# Side-chain changes in a minibinder against arsenate reductase

The target was arsenate reductase/arsenical pump modifier, possibly a single domain of the full protein. The site centred on its C-terminal helical region, where exposed hydrophobic side chains lay among charged ones, and took in a neighbouring strand.

Target sequence: MNKKVLILCTGNSCRSIIGEAVLNKYLDGVDAMSSGVKASGKVNPNAKKVLEANGLWRDDYHSKTLDKVIDIEFDLVVTVCDNAMESCPIFPKNTKVIHIGYEDPDGKEYSAFEKTLKLIKFELTPIVRMELGL

Starting minibinder, 78 residues: QVSYFEDLPRDFEGAYILSIRSRDGSLSYLFVYYDNELRSFEIRNGKVEREAEPMSLDDEEAERFLRRLYRLARRALQ

Co-folded model of the target and the binder:
């Protein structure tokens, strides 16, 4: 049975979508989801573009509010921006929450999204694997 | 087990190296920073399973990134 991981940011439009996609691709045994504490309702076009260019995009990725995920029993929650860390709700069963912050690429050039993807690949994937004992 | 980077001497080439090993030793990640490029290798049972595309970082960025990665890894493996 796969471990469930939530990647949480503010808008669920950039960093958390990228984190979700990276974990789903590179971590066997993990089902990643994402959400936003103040969800925008839209995936950033450059986040979608960088994921498509790297074979990581899935059509079911979307920005979604906390009510869509609050009752799910995650094995790990990762906050990826300071606002999400400060505003993170309590999840069922005292779910472990860790923080790995990334610079916000929103409003920046496509190259900022490429860098965010590389940082997440290099850091988030091994840390989540180690946190889950996989 | 996590190799600490802070007090490592620069090696013969001036590289920074961080190794992160799972508790049972079956999986490790090796991070090598040299000549403004950070490389990552996923090693399972002594065999490289995956090598990430290099990331360009300057010395200050690389040190900051590897120190954070070391702290996070230590916490994860406690």
């Amino acid at each position: 049975m796969n471990k469930k991981v939530l990647i949480l940011c503010t808008g669920n439009s950039c960093r958390s979508i990228i984190g979700e996609a990276v974990l789903n691709k590179y971590l066997d045994g993990v089902d990643a989801m994402s959400s936003g504490v103040k969800a925008s309702g839209k995936v950033n076009p450059n986040a979608k573009k960088v994921l498509e260019a790297n074979g990581l995009w899935r059509d079911d990725y979307h920005s979604k509010t906390l009510d869509k995920v609050i009752d799910i029993e995650f094995d790990l929650v990762v906050t990826v921006c300071d606002n999400a860390m400060e505003s993170c709700p309590i999840f069922p069963k005292n779910t472990k929450v860790i923080h790995i912050g990334y610079e916000d690429p929103d409003g920046k050039e496509y190259s900022a999204f490429e860098k965010t993807l590389k940082l997440i690949k290099f850091e988030l994937t091994p840390i989540v694997r180690m946190e889950l004992g996989l | 087990q996590v190799s600490y980077f802070e007090d490592l001497p620069r090696d013969f080439e001036g590289a920074y190296i961080l190794s992160i090993r799972s508790r049972d030793g079956s999986l490790s990640y090796l991070f090598v920073y040299y000549d403004n490029e950070l490389r990552s290798f996923e090693i399972r049972n002594g065999k490289v399973e995956r090598e990430a595309e290099p990331m360009s970082l300057d010395d200050e960025e690389a040190e900051r990134f590897l120190r954070r990665l070391y702290r996070l890894a230590r916490r994860a493996l406690q």

Every structure and outcome here was a prediction, with no measured affinity behind it.

In the starting model, binder residues Phe31, Leu38, Ser40, Ala52, Met55 and Phe65 surrounded target Phe122. The binder's sheet also reached target Arg129 and Met130, while its helix lay along target Glu123 and Ile127. Each variant was made from the baseline, meaning the best design so far, and compared with it. Residues below belong to the binder unless marked as the target's.

## Asp53 and Ile55

With aspartate in place of Glu53 and isoleucine in place of Met55, computed binding went up, and both loop changes entered the baseline. Ile55 touched target Lys118, Leu119 and Phe122, as methionine had, and position 53 still only grazed target Phe122. The less flexible isoleucine may have been easier to order, but the contacts did not explain the gain.

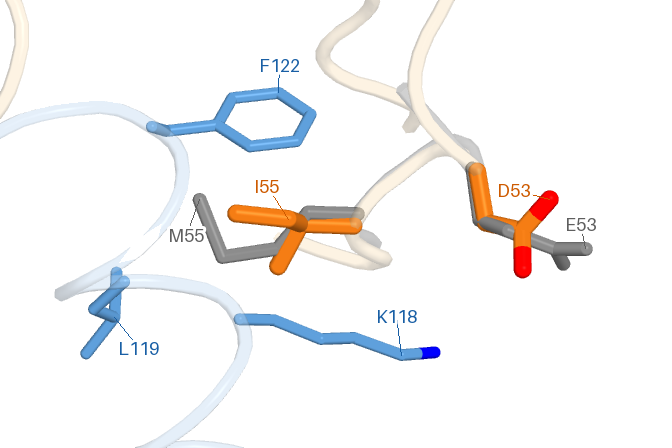
Ile55 and Asp53 (orange) in place of Met55 and Glu53 (gray), with target Lys118, Leu119 and Phe122 (blue). In every panel, a dashed line is a polar contact in that particular model; a bond that most other predictions lack is treated as absent in the text.

## Phe38 and Val55

Phenylalanine in place of Leu38, with valine in place of Ile55, came out far behind in the prediction. The binder shifted, strand position 38 lost target Phe122, and Val55 no longer reached target Lys118 or Leu119. Enlarging one side chain while shrinking another probably spoiled their fit around the target's ring.

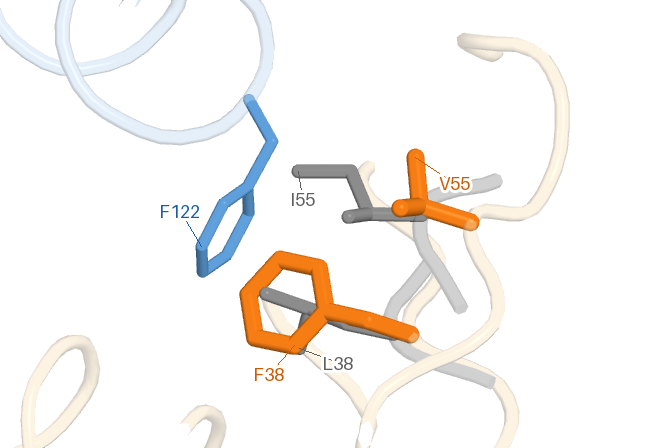
Val55 and Phe38 near target Phe122, with the old binder laid onto the new pose.

## Leu52 and Pro69

Leucine in place of Ala52 and proline in place of Leu69 greatly reduced predicted binding. Loop residue Ala52 had touched target Phe122, and Leu69 target Glu123 and Ile127, but this variant could not be placed reliably. Proline lacks a backbone amide hydrogen and may have broken the helix.

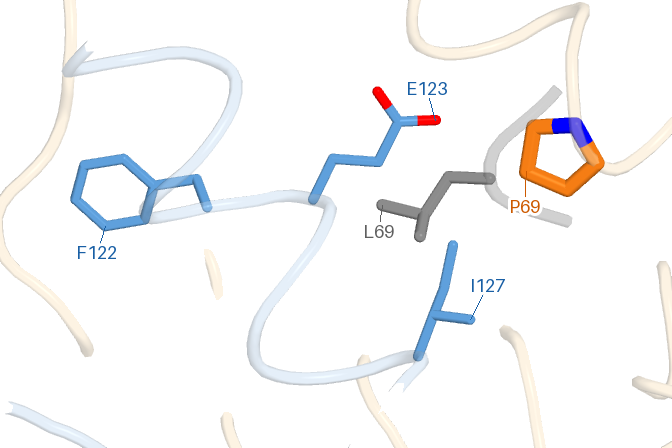
Proline in place of Leu69, with target Phe122, Glu123 and Ile127.

## Val38 and Trp39

Computed binding fell sharply with valine in place of Leu38 and tryptophan in place of Arg39. On this strand, the shorter valine scarcely reached target Phe122, and tryptophan stayed as marginal as arginine had been. Thinner packing on that ring was a plausible cause.

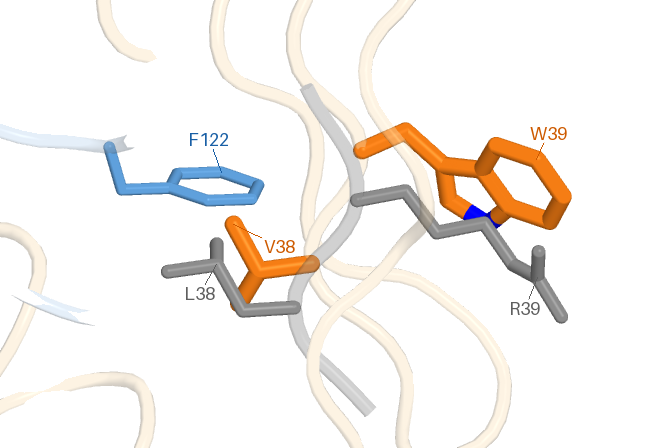
Val38 and Trp39 in place of leucine and arginine, beside target Phe122.

## Lys42 and Val77

Lysine in place of Glu42 and valine in place of Leu77 were predicted to destabilize the complex severely. The charge reversal on the strand removed a salt bridge to target Arg129, and the smaller helix residue lost target Met130. Either loss could have mattered.

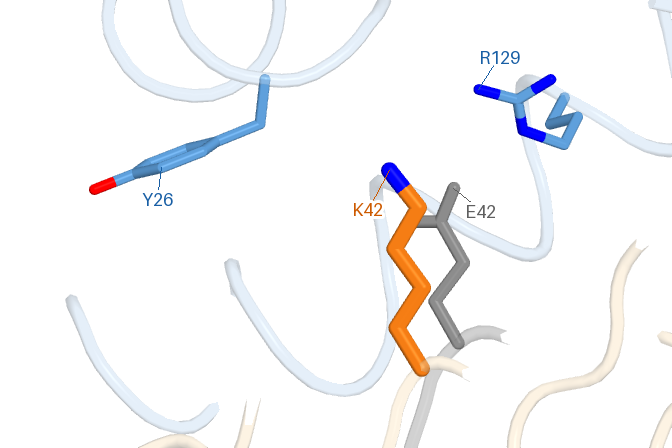
Lysine in place of Glu42, with target Tyr26 and Arg129.

## Asp27 and Trp68

The variant with aspartate in place of Leu27 and tryptophan in place of Arg68 fell far behind in the prediction. Strand residue Leu27 had rested on target Arg129, while helix residue Arg68 had bonded to target Glu123 and the Gly101 backbone. The binder now sat elsewhere, with Asp27 pairing with target Lys93 and Trp68 on a hydrophobic patch including target Leu6 and Phe91. These contacts were apparently poor substitutes.

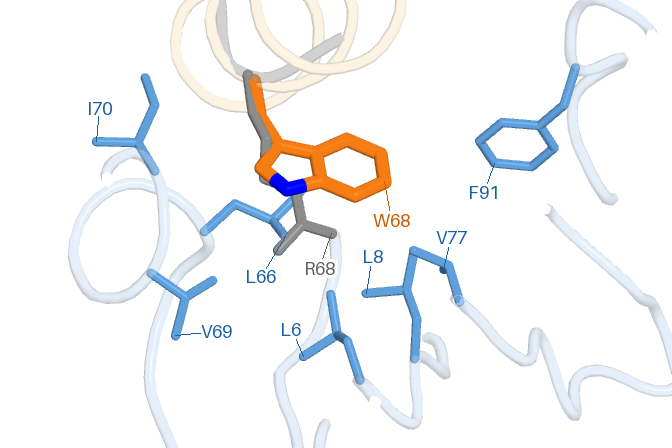
Tryptophan in place of Arg68 near target Leu6, Leu8, Leu66, Val77 and Phe91, with the old binder superimposed.

## Asp54 and Ile72

Aspartate in place of Pro54 and isoleucine in place of Leu72 lowered computed binding steeply. In the helix, Ile72 kept target Ile100 and Ile127. Position 54 lost its faint contacts, Ile55 lost target Leu119, and Glu61 lost its salt bridge to target Lys115, although Asp53 gained one to target Lys121. Removing proline may have loosened the loop.

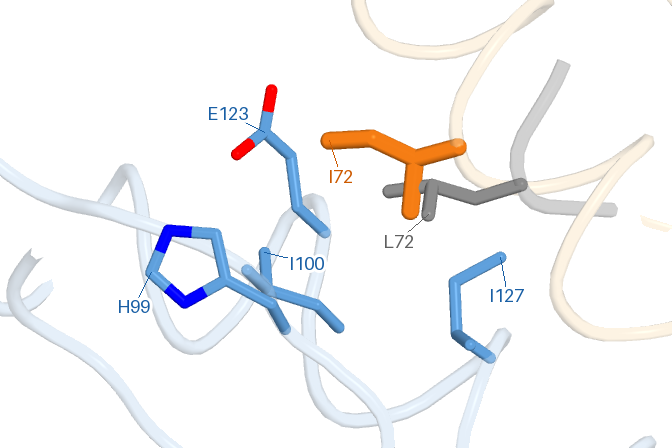
Isoleucine in place of Leu72, with target His99, Ile100, Glu123 and Ile127.

## Gly53 and Gln61

Predicted binding was much reduced by glycine in place of Asp53 and glutamine in place of Glu61. Position 53 stayed peripheral, while the neutral helix residue Gln61 gave up the salt bridge to target Lys115. The missing charge, a more flexible loop, or both could have been responsible.

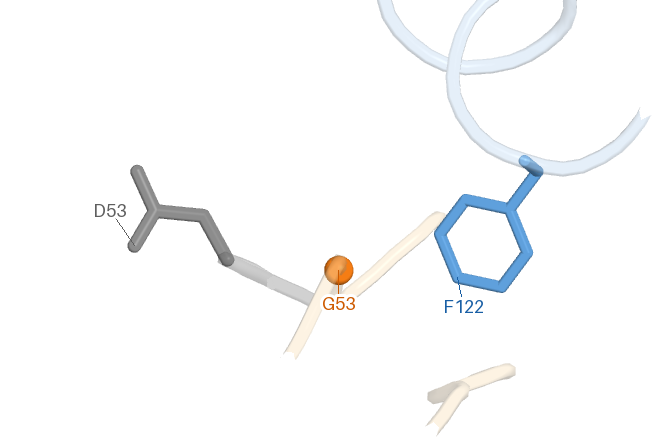
Glycine in place of Asp53, near target Phe122.

## Trp29 and Val40

Tryptophan in place of Tyr29 and valine in place of Ser40 came out behind in the prediction. In the sheet, Trp29 lacked tyrosine's hydrogen bond to target Arg129 and its contact with target Met130. Val40 still touched target Phe122, but Leu38 and Phe65 no longer did, suggesting that added bulk disturbed the cluster.

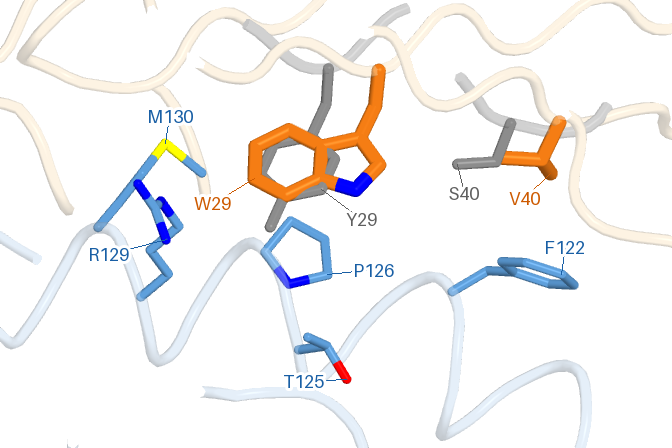
The Trp29 and Val40 changes, with target Phe122, Pro126, Arg129 and Met130.

## Val6 and Thr69

Valine in place of Glu6 and threonine in place of Leu69 improved predicted binding, and both were carried forward. Thr69 gave up target Ile127 but hydrogen-bonded to target Glu123, a carboxylate well suited to a hydroxyl partner. Strand position 6 had no lasting contact before or after, yet nearby Val2 and Tyr4 now engaged target Leu134. Tyr4 also met target Met130, which Ser22 and Tyr29 released. The gain could have arisen in either region.

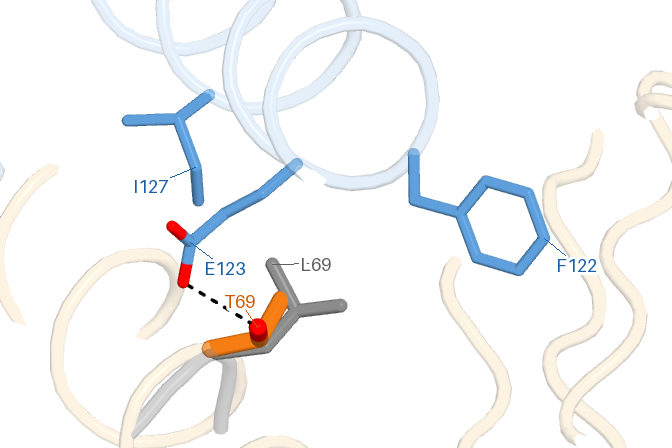
Threonine in place of Leu69, with target Phe122, Glu123 and Ile127.

## Leu22 and Tyr31

With leucine in place of Ser22 and tyrosine in place of Phe31, computed binding went down. Both strand residues added contacts: Leu22 reached target Met130, and Tyr31 hydrogen-bonded to the backbone of target Phe122. However, Val2 and Tyr4 lost target Leu134, and Tyr4 lost target Met130, which may have outweighed those additions.

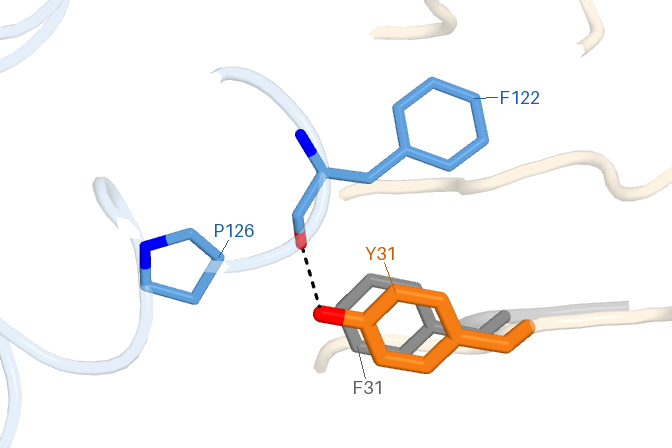
Tyrosine in place of Phe31, with target Phe122 and Pro126.

## Tyr61 and Ile73

Two helix changes, tyrosine in place of Glu61 and isoleucine in place of Ala73, were predicted to destabilize the complex strongly. Tyr61 lay against target Lys115 without the salt bridge, and position 73 switched from target Met130 to Ile127. As with Gln61, the result was consistent with a need for negative charge there.

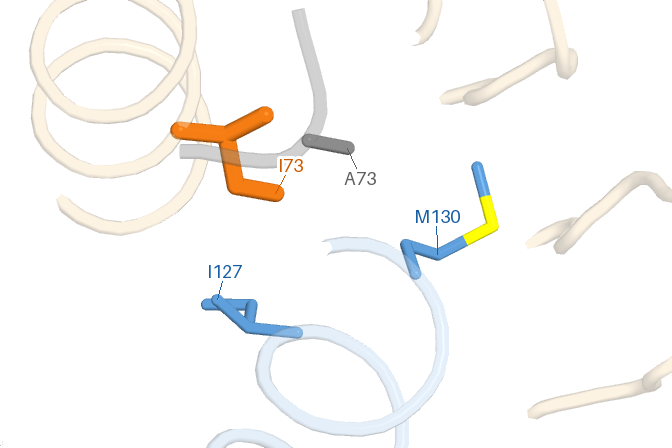
Isoleucine in place of Ala73, with target Ile127 and Met130.

## Trp31 and Pro68

Computed binding dropped heavily with tryptophan in place of Phe31 and proline in place of Arg68. The binder docked differently, with position 31 off target Phe122 and position 68 off target Gly101 and Glu123. An oversized ring and a distorted helix were both possible causes.

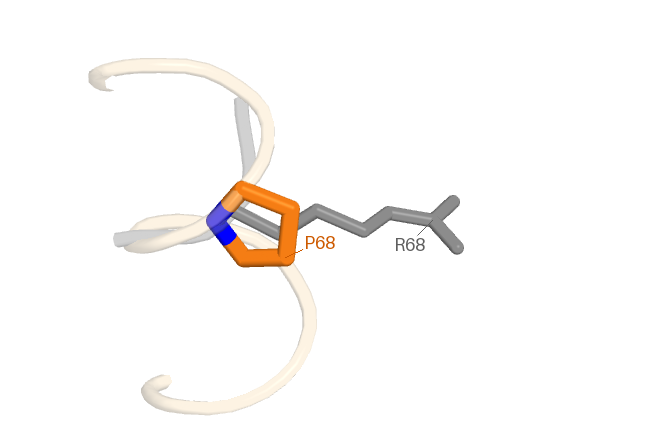
Proline in place of Arg68, with the old binder overlaid and no target residue near enough to draw.

## Tyr39 and Tyr65

Tyrosine in place of both Arg39 and Phe65 left the variant far behind in the prediction. Position 39 remained marginal. In the helix, Tyr65 kept target Leu119 but lost target Phe122 and Glu123, perhaps because its hydroxyl fitted poorly in the hydrophobic cluster. Val2 and Tyr4 also let go of target Leu134.

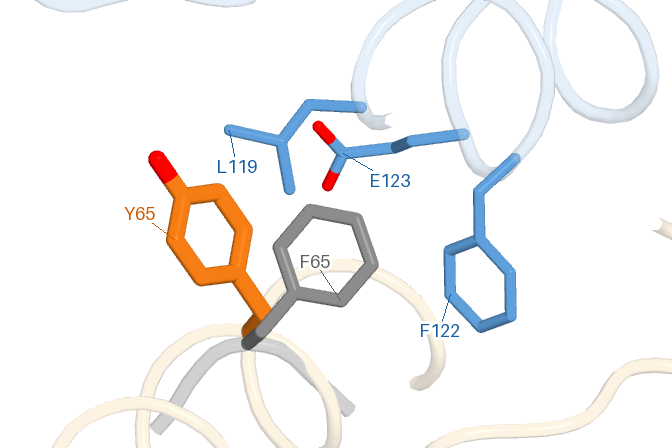
Tyrosine in place of Phe65, with target Leu119, Phe122 and Glu123.

## Ile31 and Ala72

Isoleucine in place of Phe31 and alanine in place of Leu72 sharply reduced predicted binding. Ile31 still met target Phe122, whereas alanine reached none of leucine's partners, target Ile100, Glu123 and Ile127. The gap probably contributed, though it was not tested alone.

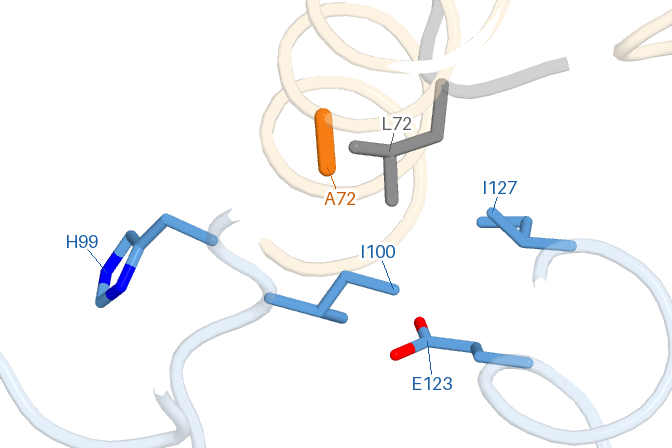
Alanine in place of Leu72, with target His99, Ile100, Glu123 and Ile127.

## Phe50 and Tyr55

Phenylalanine in place of Arg50, with tyrosine in place of Ile55, sent computed binding far down. Strand position 50 stayed on target Tyr26. Tyr55 hydrogen-bonded to target Lys115 but left target Lys118 and Phe122, and the Glu61 salt bridge disappeared. The larger ring may have displaced better interactions.

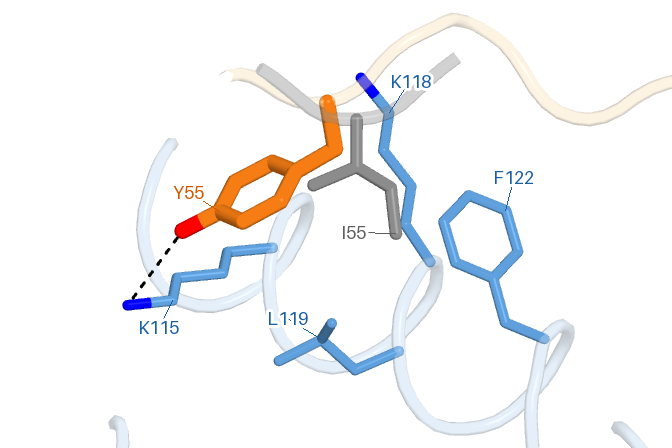
Tyrosine in place of Ile55, with target Lys115, Lys118, Leu119 and Phe122.

## Leu2 and Pro4

Leucine in place of Val2 and proline in place of Tyr4 were predicted to destabilize the complex greatly. Near the N-terminus, Leu2 moved to target Met130, giving up target Gly133 and Leu134. On the first strand, Pro4 kept neither tyrosine's packing on target Arg129 and Met130 nor its hydrogen bond to target Leu134. This suggested that the grip on the target's tail mattered.

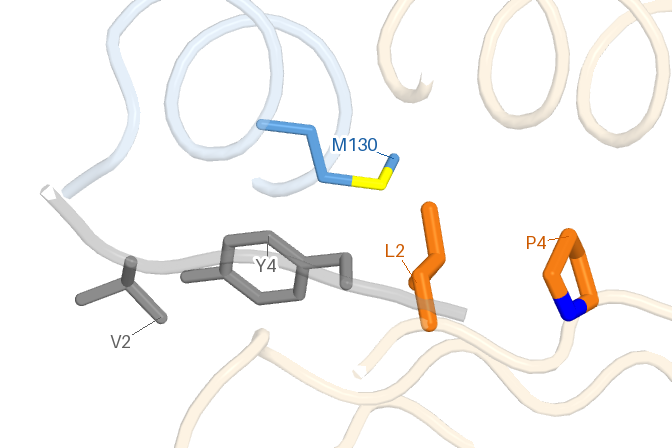
The Pro4 and Leu2 changes near target Met130, with the old binder superimposed.

## Tyr8 and Gln40

Tyrosine in place of Leu8 and glutamine in place of Ser40 came out ahead in the prediction, giving a new baseline. Loop position 8 remained off the interface. Gln40 kept serine's contact with target Phe122 and added a hydrogen bond to its backbone, while Ile55 gained target Lys115. Glutamine's longer polar reach was a plausible explanation, though Tyr8 could have acted indirectly.

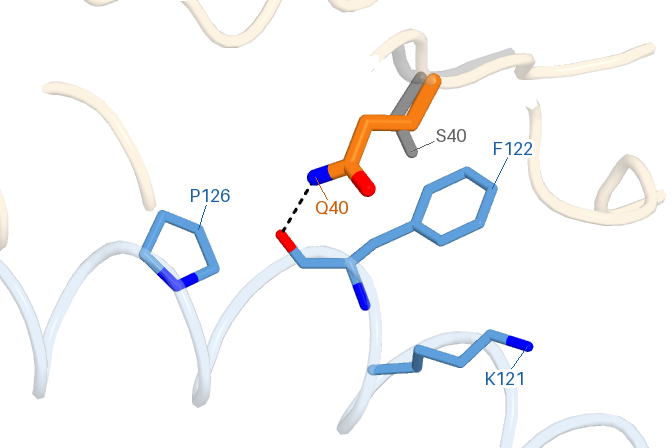
Glutamine in place of Ser40, with target Lys121, Phe122 and Pro126.

## Ala2 and Arg76

With alanine in place of Val2 and arginine in place of Ala76, predicted binding was greatly reduced. Ala2 lost target Leu134 and the backbone hydrogen bond to target Gly133. Near the helix end, Arg76 lost target Met130 and touched target Glu131 without forming a salt bridge. Both changes removed hydrophobic contact, a likely reason for the drop.

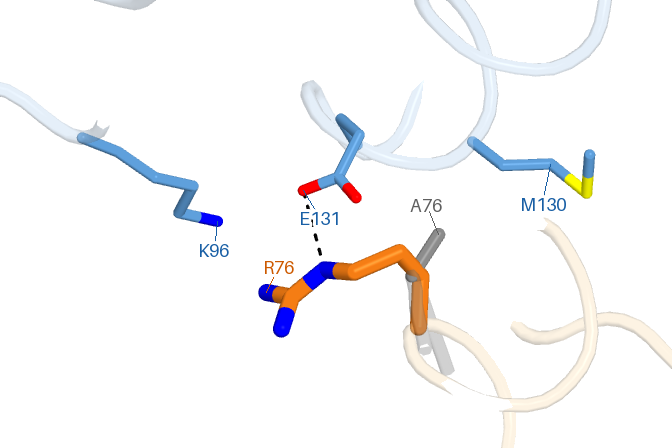
Arginine in place of Ala76, with target Lys96, Met130 and Glu131.

## The final design and the target's preferences

The best design was the Tyr8 and Gln40 variant, which also carried Val6, Asp53, Ile55 and Thr69. It came out far ahead of the start in the prediction, with a confidently modelled interface.

Final sequence: QVSYFVDYPRDFEGAYILSIRSRDGSLSYLFVYYDNELRQFEIRNGKVEREADPISLDDEEAERFLRRTYRLARRALQ

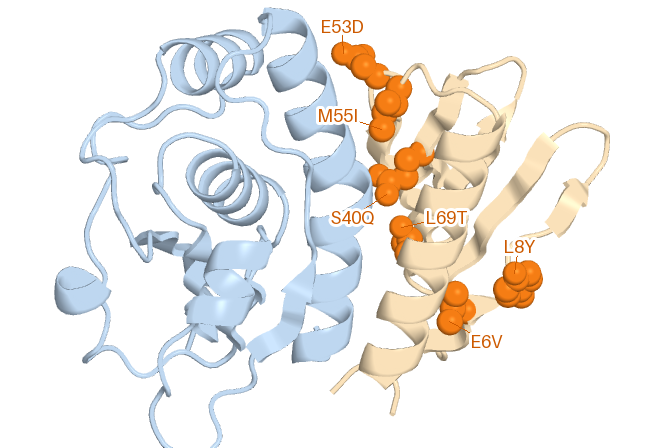
The final complex, with the target pale blue, the binder pale orange and side chains that differ from the start as orange spheres.

Because changes came in pairs, preferences at single positions remained inferences. The predictions favored a close hydrophobic fit around target Phe122, supplied by Phe31, Leu38, Ile55 and Phe65. They also favored leucine at 72 against target Ile100 and Ile127, and small Ala73 and Ala76 alongside Leu77 at target Met130.

Around this core, they favored matched polar partners: Glu61 for target Lys115, Arg68 and Thr69 for target Glu123, Tyr29 for target Arg129, and Gln40 for the backbone of target Phe122. Val2 and Tyr4 held the target's tail.

The predictions argued against prolines in the helix or first strand, larger aromatics around target Phe122, shortened hydrophobic side chains at the interface, and loss of charge at binder positions 61 and 68.